Researcher: The target is the damage-inducible protein DinB from Bacteroidota: MPHKSFKQFEFEHWSNSLILDSLRLMSSPDERCLLLFSHLLSSHAMWLCRLKHTDMNCTLFQERTLDECALLMKANLEGWRKFLTVKTDHDLETDIEFMSAWEENPRKRTMRIEDAIIHLINHSSYHRGQIVARMKGHVAELPVSTYIMFASNLVAS

The starting design is a 66-residue minibinder: MMTYKEAEEKIFPLWLNGKITKKELKELLIKHVGKFADLGLPEDELQDLAEDAIEDMLFHDMLKNR

Backbone model:
């Protein structure tokens, strides 16, 4: 059973599925939307590789078709499920090292794995916002793909 | 137009070795890597993507040097 933070990746998959469906309804999807979507999916794979200390076999700017994006969405969900299946709260409180490029020279920093996951989810939500904004006027209805929609339920009348 | 891997091999080390500034690195990455500059994305979006690229390349460099 994966750690409770896997719900965040269930949200990611749900949210990205709505984006994918909307992009597929466009007769000629905006290449900017497609590249941003491919990029955010690559970021999911990149962070998983960072945490596992393995190489990523694609780049952050890899061009993909919508079908290739759908395949990566499935691979990302399963990869994060597997990673989180063996994790406890204490494991996610473990520091990772990374080199920051925020200053003129690289600096070594740490953050907790749990904070890296929060960062990834925020980063993905930022890029989905860019994509949805660019869909305006190109689809009949904009997808409502935010966390509150995912997590909320109607009260029965 | 160069690939991301070519940029990581040819441009990124110039910054690590002090030959160019971070600003110059970002400008070169935006100009030469992928199609983002060709698609006319707003500058703030391009800067964000360049930051992601630099952090990724630093991570790869750290792995190579262990």
């Amino acid at each position: 059973m994966p750690h409770k933070s896997f719900k965040q990746f269930e949200f990611e998959h749900w949210s990205n599925s709505l984006i994918l469906d909307s992009l597929r309804l466009m007769s000629s999807p905006d290449e900017r939307c497609l590249l941003l979507f491919s990029h955010l999916l690559s970021s999911h794979a990149m962070w998983l590789c960072r945490l596992k200390h393995t190489d990523m076999n694609c780049t952050l700017f890899q061009e993909r078709t919508l079908d290739e994006c759908a395949l990566l969405m499935k691979a990302n969900l399963e990869g994060w499920r597997k990673f989180l299946t063996v994790k406890t709260d204490h494991d996610l409180e473990t520091d990772i090292e990374f080199m920051s490029a925020w200053e003129e020279n690289p600096r070594k920093r740490t953050m907790r794995i749990e904070d890296a996951i929060i960062h990834l989810i925020n980063h993905s939500s930022y890029h989905r916002g860019q994509i949805v904004a660019r869909m305006k006027g190109h689809v009949a209805e904009l997808p409502v793909s935010t966390y509150i929609m995912f997590a909320s339920n109607l009260v029965a009348s | 137009m160069m690939t991301y891997k070519e940029a990581e091999e040819k441009i990124f080390p110039l910054w690590l070795n002090g030959k160019i500034t971070k600003k110059e690195l970002k400008e070169l990455l935006i100009k030469h890597v992928g199609k983002f500059a060709d698609l006319g994305l707003p500058e703030d979006e391009l800067q964000d993507l360049a930051e992601d690229a630099i952090e990724d390349m630093l991570f790869h460099d750290m792995l190579k040097n262990r």

How does it sit?

Modeller: These structures and binding effects are model predictions, so experiments might show something different. The binder's third helix lies across the target, with D52 hydrogen-bonding to target H39 and H123. Binder Y4, F36, L49 and A53 surround target F61, while binder W15, K22 and L58 meet the target loop around A101.

Researcher: Binder D48 hydrogen-bonds to target Y126, while E55 grazes target R50 and L63 grazes target T54 and D55. What does D48Y+E55P+L63F do?

Modeller: It is predicted to weaken binding severely, and no reliable pose emerges. Proline may disrupt the third helix, though the swaps cannot be separated.

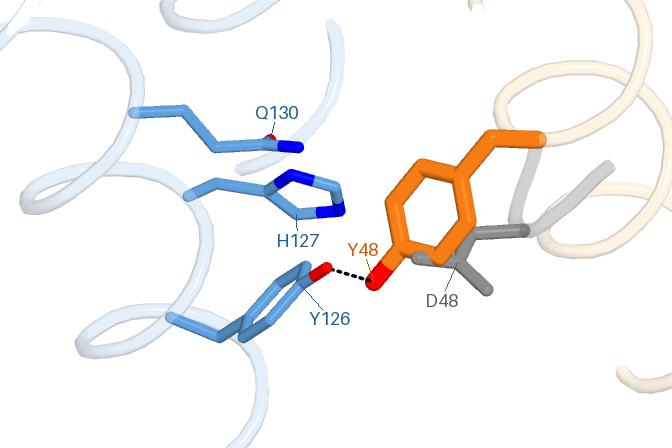
D48Y, with the old side chain gray, the new one orange, and target Y126, H127 and Q130 blue. Each close-up shows one of several predicted models, with close polar atoms joined by dashes; the description keeps to bonds found in a majority of the models.

Researcher: And E8N+W15Y+D56F? E8 has no steady partner, W15 lies along the target's E104 loop, and D56 touches target M46 and L60.

Modeller: Predicted affinity is about unchanged, so the start remains the running best. Y15 keeps the hydrogen bond to target E104's backbone but covers less of the loop, while F56 adds target M56 and T59. Gains and losses may cancel.

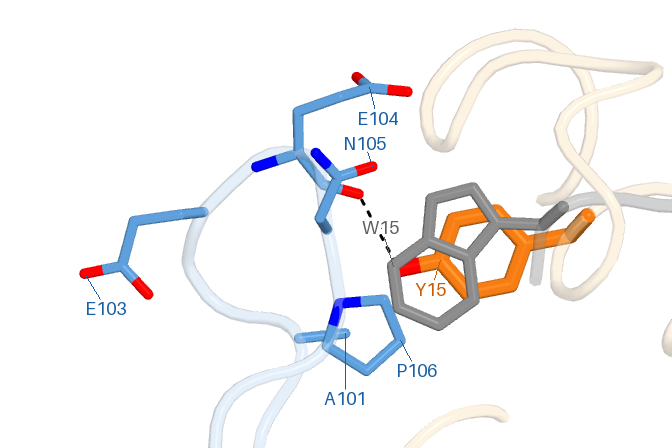
W15Y beside target A101, E104, N105 and P106.

Researcher: F36 touches target L35 and F61, E45 pairs with target R134, and L58 rests on target M99, A101 and P106. What about F36H+E45H+L58I?

Modeller: That mutant is expected to reduce affinity sharply. Its placement is uncertain, but losing both hydrophobic character and a charge pair could be costly.

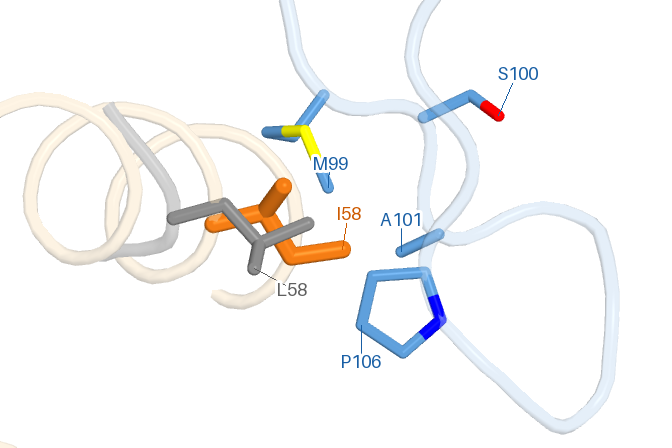
L58I laid onto the earlier pose, near target M99, A101 and P106.

Researcher: How about L16I+L58Y? L16 only brushes target P106, which L58 also contacts.

Modeller: The pair is predicted to impair binding greatly, leaving no dependable pose. Tyrosine may be too large for the leucine's space.

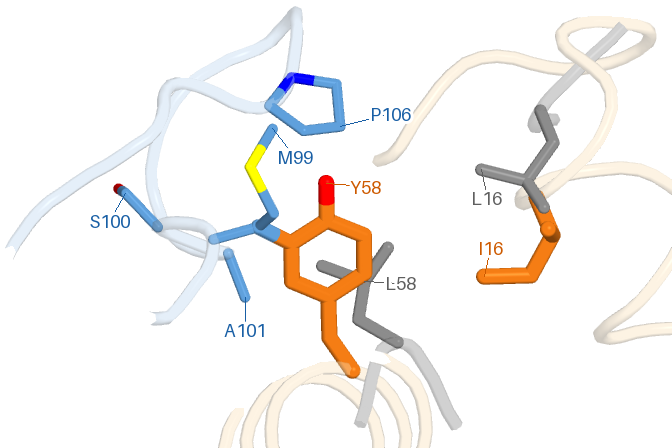
L58Y and L16I beside target M99, A101 and P106.

Researcher: L39 meets target E31, R32 and L35, and L63 skims target T54 and D55. What follows from L39V+L63R?

Modeller: This is predicted to improve binding and becomes the running best. V39 packs against the same neighbours, while R63 hydrogen-bonds to target H53 and the backbone of target R50. Those new bonds may anchor the helix end, though either swap could contribute.

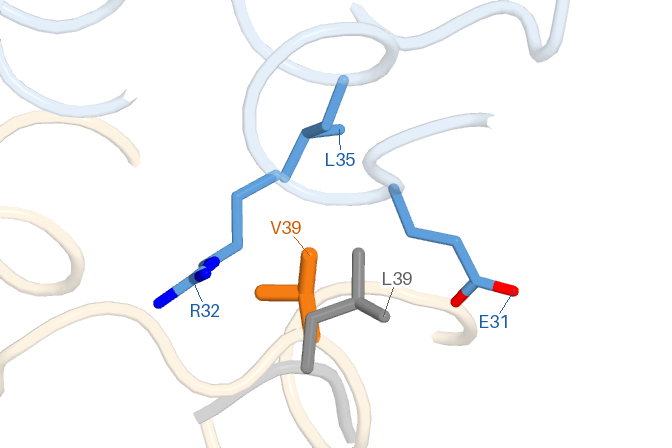
L39V against target E31, R32 and L35.

Researcher: A53 sits against target F61. What does A53F do there?

Modeller: It is expected to reduce affinity. F53 still touches that ring, but binder Y4 loses target T59, suggesting that the added bulk displaces neighbouring packing.

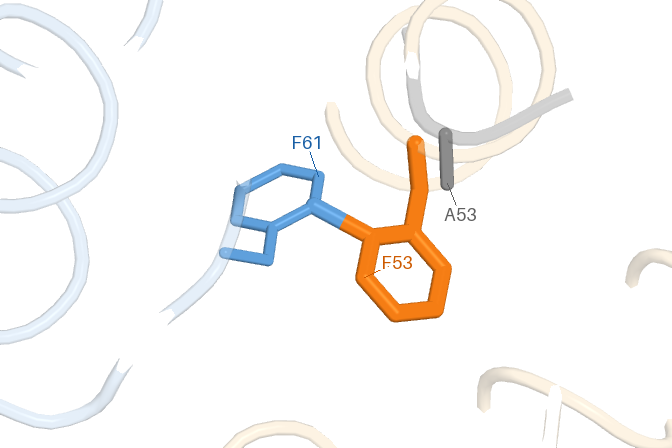
A53F next to target F61.

Researcher: And M62E, where the methionine leans on target M99?

Modeller: That swap is predicted to strengthen binding and is carried forward. E62 retains the contact, and binder K22 and K35 gain hydrogen bonds to the target backbone. Other contacts disappear, so the cause is unclear.

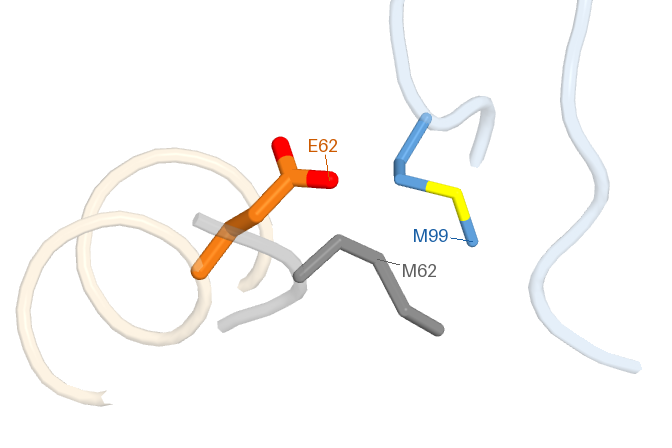
M62E beside target M99.

Researcher: L41 touches target R32 and R134, D52 bonds to target H39 and H123, and F59 covers target M46, R50 and M56. What about L41W+D52E+F59W?

Modeller: Together they are expected to enhance affinity, giving a new running best. W41 spans target R32, L35 and L36, E52 adds a hydrogen bond to target H127, and W59 reaches target C49. Greater reach plausibly helps, but no single swap earns the credit.

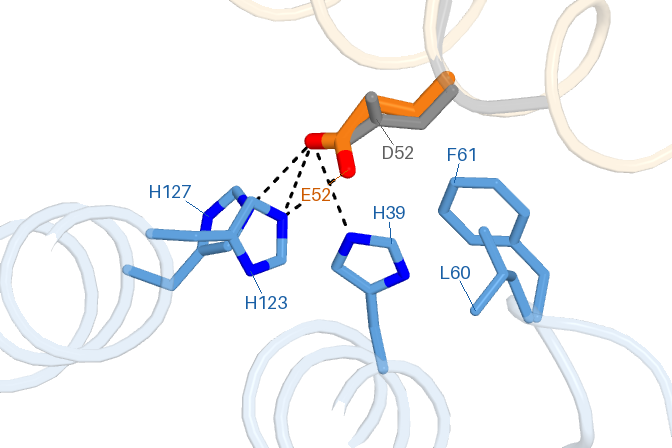
D52E among target H39, F61, H123 and H127.

Researcher: K22 holds the target's A101 loop, G40's backbone bonds to target R32, and R63 now pairs with target D55. How does K22R+G40S+R63Y fare?

Modeller: It is predicted to impair binding. S40 keeps its bond, but R22 lacks the one to target W102, and Y63 merely grazes target T54. The lost hydrogen bond and salt bridge may account for it.

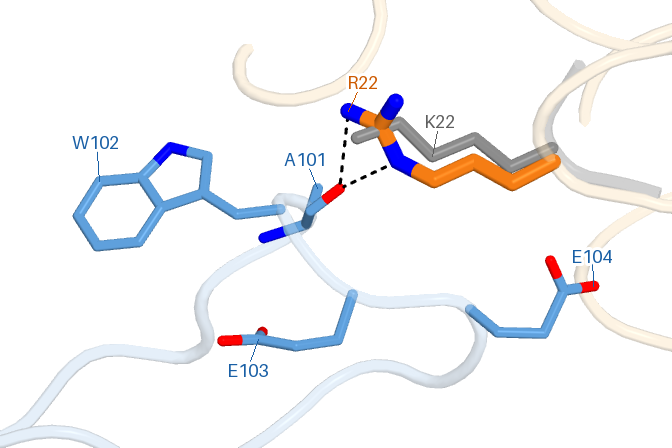
K22R beside target A101, W102 and E104.

Researcher: What of W41F+D56E+W59F? The tryptophans cover the target's R32 and M46 patches, and D56 bonds to target L60's backbone.

Modeller: This mutant is predicted to weaken binding markedly. F41 and E56 keep the earlier partners, while F59 loses target C49 and M56. Smaller rings may pack less fully, but the contacts hardly explain so large a drop.

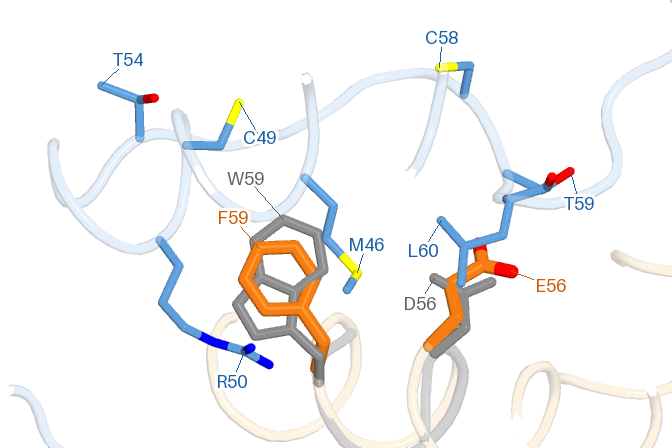
W59F and D56E near target M46, C49, R50 and L60.

Researcher: W15 lines the target's E104 loop, V39 touches target E31 and R32, and E52 bonds to the target histidines. And W15M+V39E+E52Y?

Modeller: These swaps are expected to reduce affinity greatly, with no trustworthy pose. Tyrosine might crowd the histidines, and E39 might repel target E31.

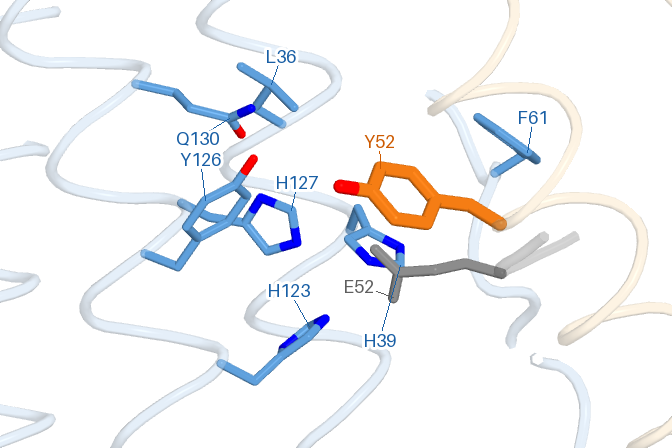
E52Y among target H39, H123 and H127.

Researcher: D38 has no stable contact, and D56 rests on target L60. What does D38N+D56Y give?

Modeller: It is predicted to weaken binding. N38 stays unengaged, while Y56 spreads across target M46, M56, T59 and L60. Binder E52 and A53 lose target F61, so the new packing may come at its expense.

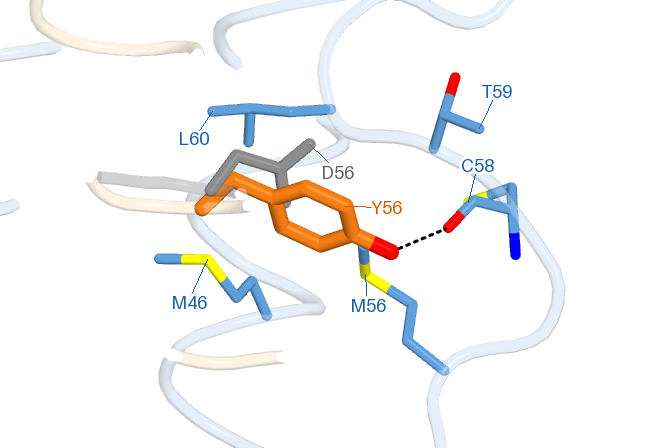
D56Y beside target M46, M56, T59 and L60.

Researcher: How about K22P+L49Q+E62D? K22 bonds to the target's A101 loop, L49 touches target F61, and E62 touches target M99.

Modeller: The combination is predicted to impair binding severely, and its position is unresolved. Proline lacks both lysine's amine and a backbone NH, and glutamine makes a hydrophobic contact polar; either could matter.

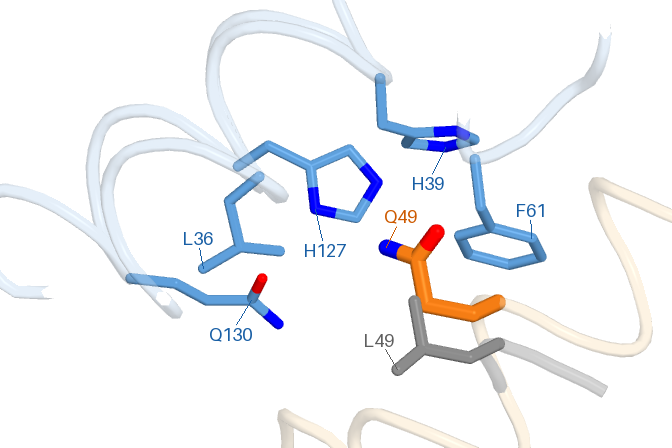
L49Q near target L36, H39 and F61.

Researcher: W15 meets the target's E104 loop, K35 pairs with target E63, and G40 bonds to target R32. What happens with W15K+K35T+G40Y?

Modeller: It is expected to reduce affinity steeply. Without a credible pose, the lost ring, the lost charge pair and a stiffer binder loop are only possible explanations.

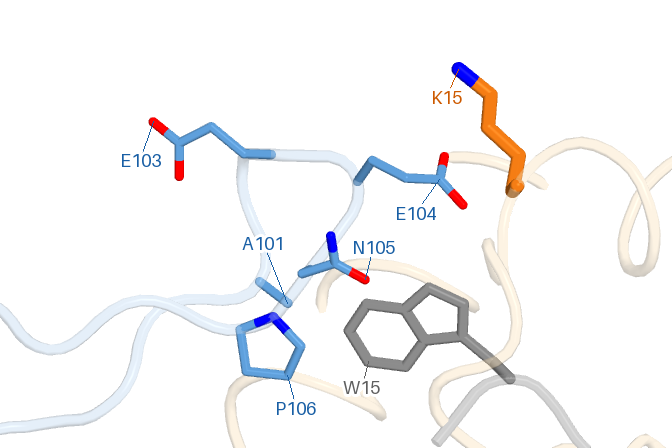
W15K laid onto the earlier pose, beside target E104, N105 and P106.

Researcher: And W15Y+W59F+R63F? W15 lies along that same target loop, W59 covers target M46, C49, R50 and M56, and R63 pairs with target D55.

Modeller: This mutant is predicted to strengthen binding and becomes the running best. Y15 keeps the bond to target E104, F59 trades target C49 for D55, and F63 lies on target H53, T54 and D55. Binder E55 gains a salt bridge to target R50, and binder H60 bonds to target D55. The helix end may settle better as a whole; Y15, F59 and F63 each appear in earlier mutants without a gain, so context seems important.

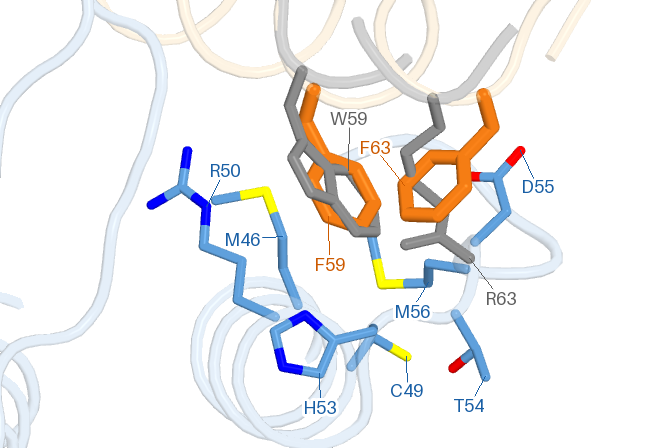
W59F and R63F against target M46, R50, H53 and D55.

Researcher: F36 touches target F61, while E45 and E55 pair with target R134 and R50, respectively. What about F36T+E45S+E55D?

Modeller: It is predicted to weaken binding greatly. T36 has no steady partner, S45 keeps only the bond to target Q130, and binder D55 scarcely reaches target R50. Losing the ring and both salt bridges probably adds up.

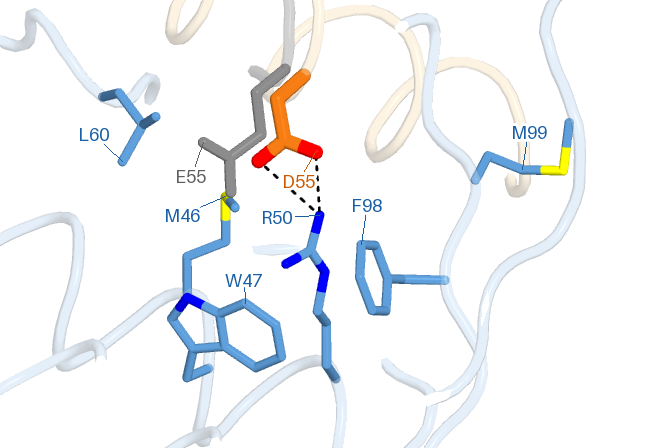
E55D near target M46 and R50.

Researcher: What does E45W do alone, given the glutamate's bonds to target Q130 and R134?

Modeller: That swap is expected to reduce affinity. W45 rests against both residues, but packing apparently cannot replace the hydrogen bond and salt bridge.

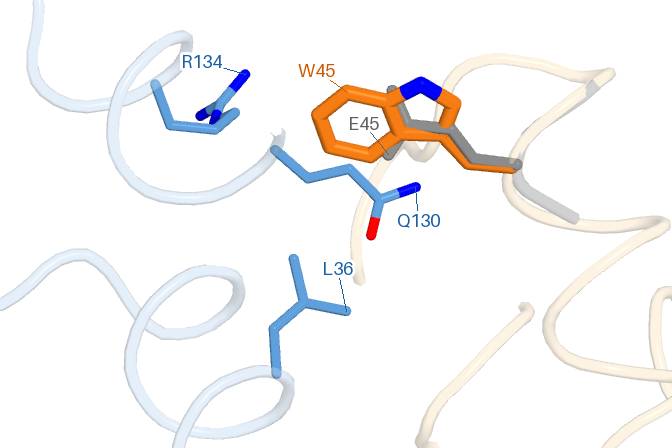
E45W beside target L36, Q130 and R134.

Researcher: Y4 touches target T59 and F61, D56 bonds to target L60, and H60 bonds to target D55 and C58. How does Y4M+D56T+H60M fare?

Modeller: These swaps are predicted to impair binding heavily. M4 keeps its partners, but T56 and M60 offer packing without those hydrogen bonds. Binder Y15 and K22 also lose bonds to the target's E104 loop, suggesting a wider shift.

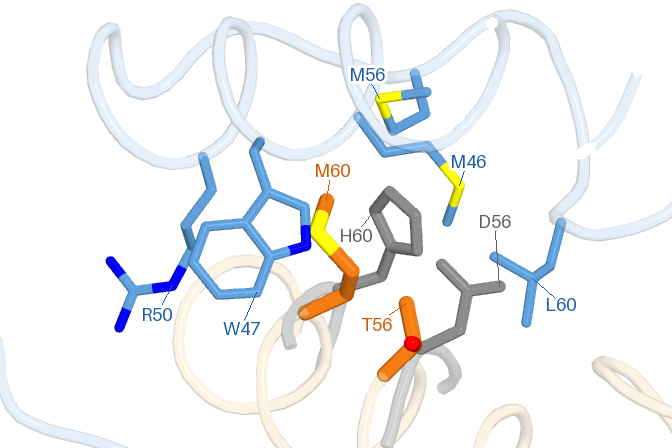
H60M and D56T near target M46, R50, M56 and L60, with the old binder laid onto the new pose.

Researcher: And F36S, where the phenylalanine meets target F61?

Modeller: On its own, it is expected to reduce affinity sharply. S36 only brushes target L35, and binder K35 loses its bonds to target F61 and E63. The ring probably both packs against the target and positions the binder's loop, consistent with the histidine and threonine mutants.

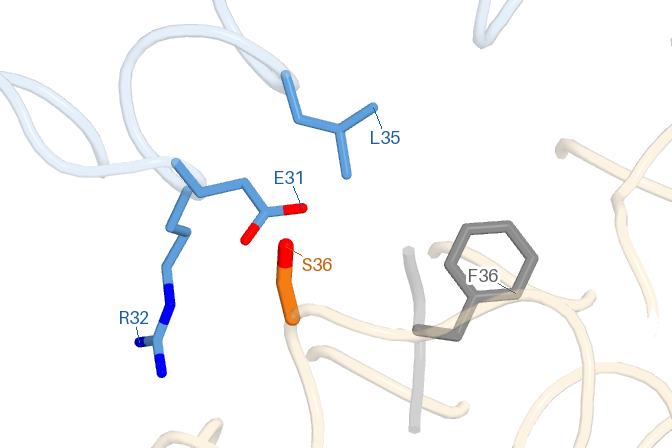
F36S near target E31, R32 and L35, with the old binder laid onto the new pose.

Researcher: Which design is best overall, and what does this target want?

Modeller: The best carries W15Y+L39V+L41W+D52E+M62E+L63F and is predicted to improve binding greatly over the start, with a confidently modelled interface: MMTYKEAEEKIFPLYLNGKITKKELKELLIKHVGKFADVGWPEDELQDLAEEAIEDMLFHDEFKNR

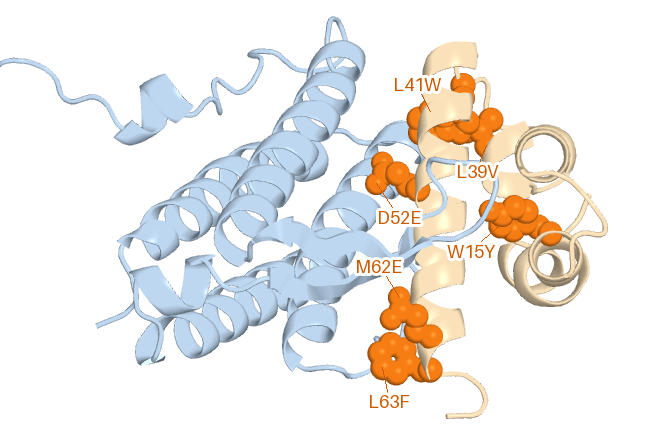
The final complex, with the target pale blue, the binder pale orange and changed side chains as orange spheres.

The predictions favor hydrophobic packing around target F61, from binder Y4, F36, L49 and a small A53. They also favor glutamates: binder E45 for target Q130 and R134, E52 for the target histidines, and E55 for target R50. Single swaps support F36, E45, A53 and, beside target M99, E62.

Evidence from combined swaps is less specific. It favors binder V39 and W41 near target R32, an aromatic at 15 with K22 and L58 along the target's A101 loop, and F59 and F63 near target D55, with binder D56 and H60 supplying hydrogen bonds to the target backbone.

The predictions argue against small polar residues at binder position 36, bulk at 53 and losing the charge at 45. More tentatively, they discourage proline in the contacting helices and trading hydrogen bonds for extra packing.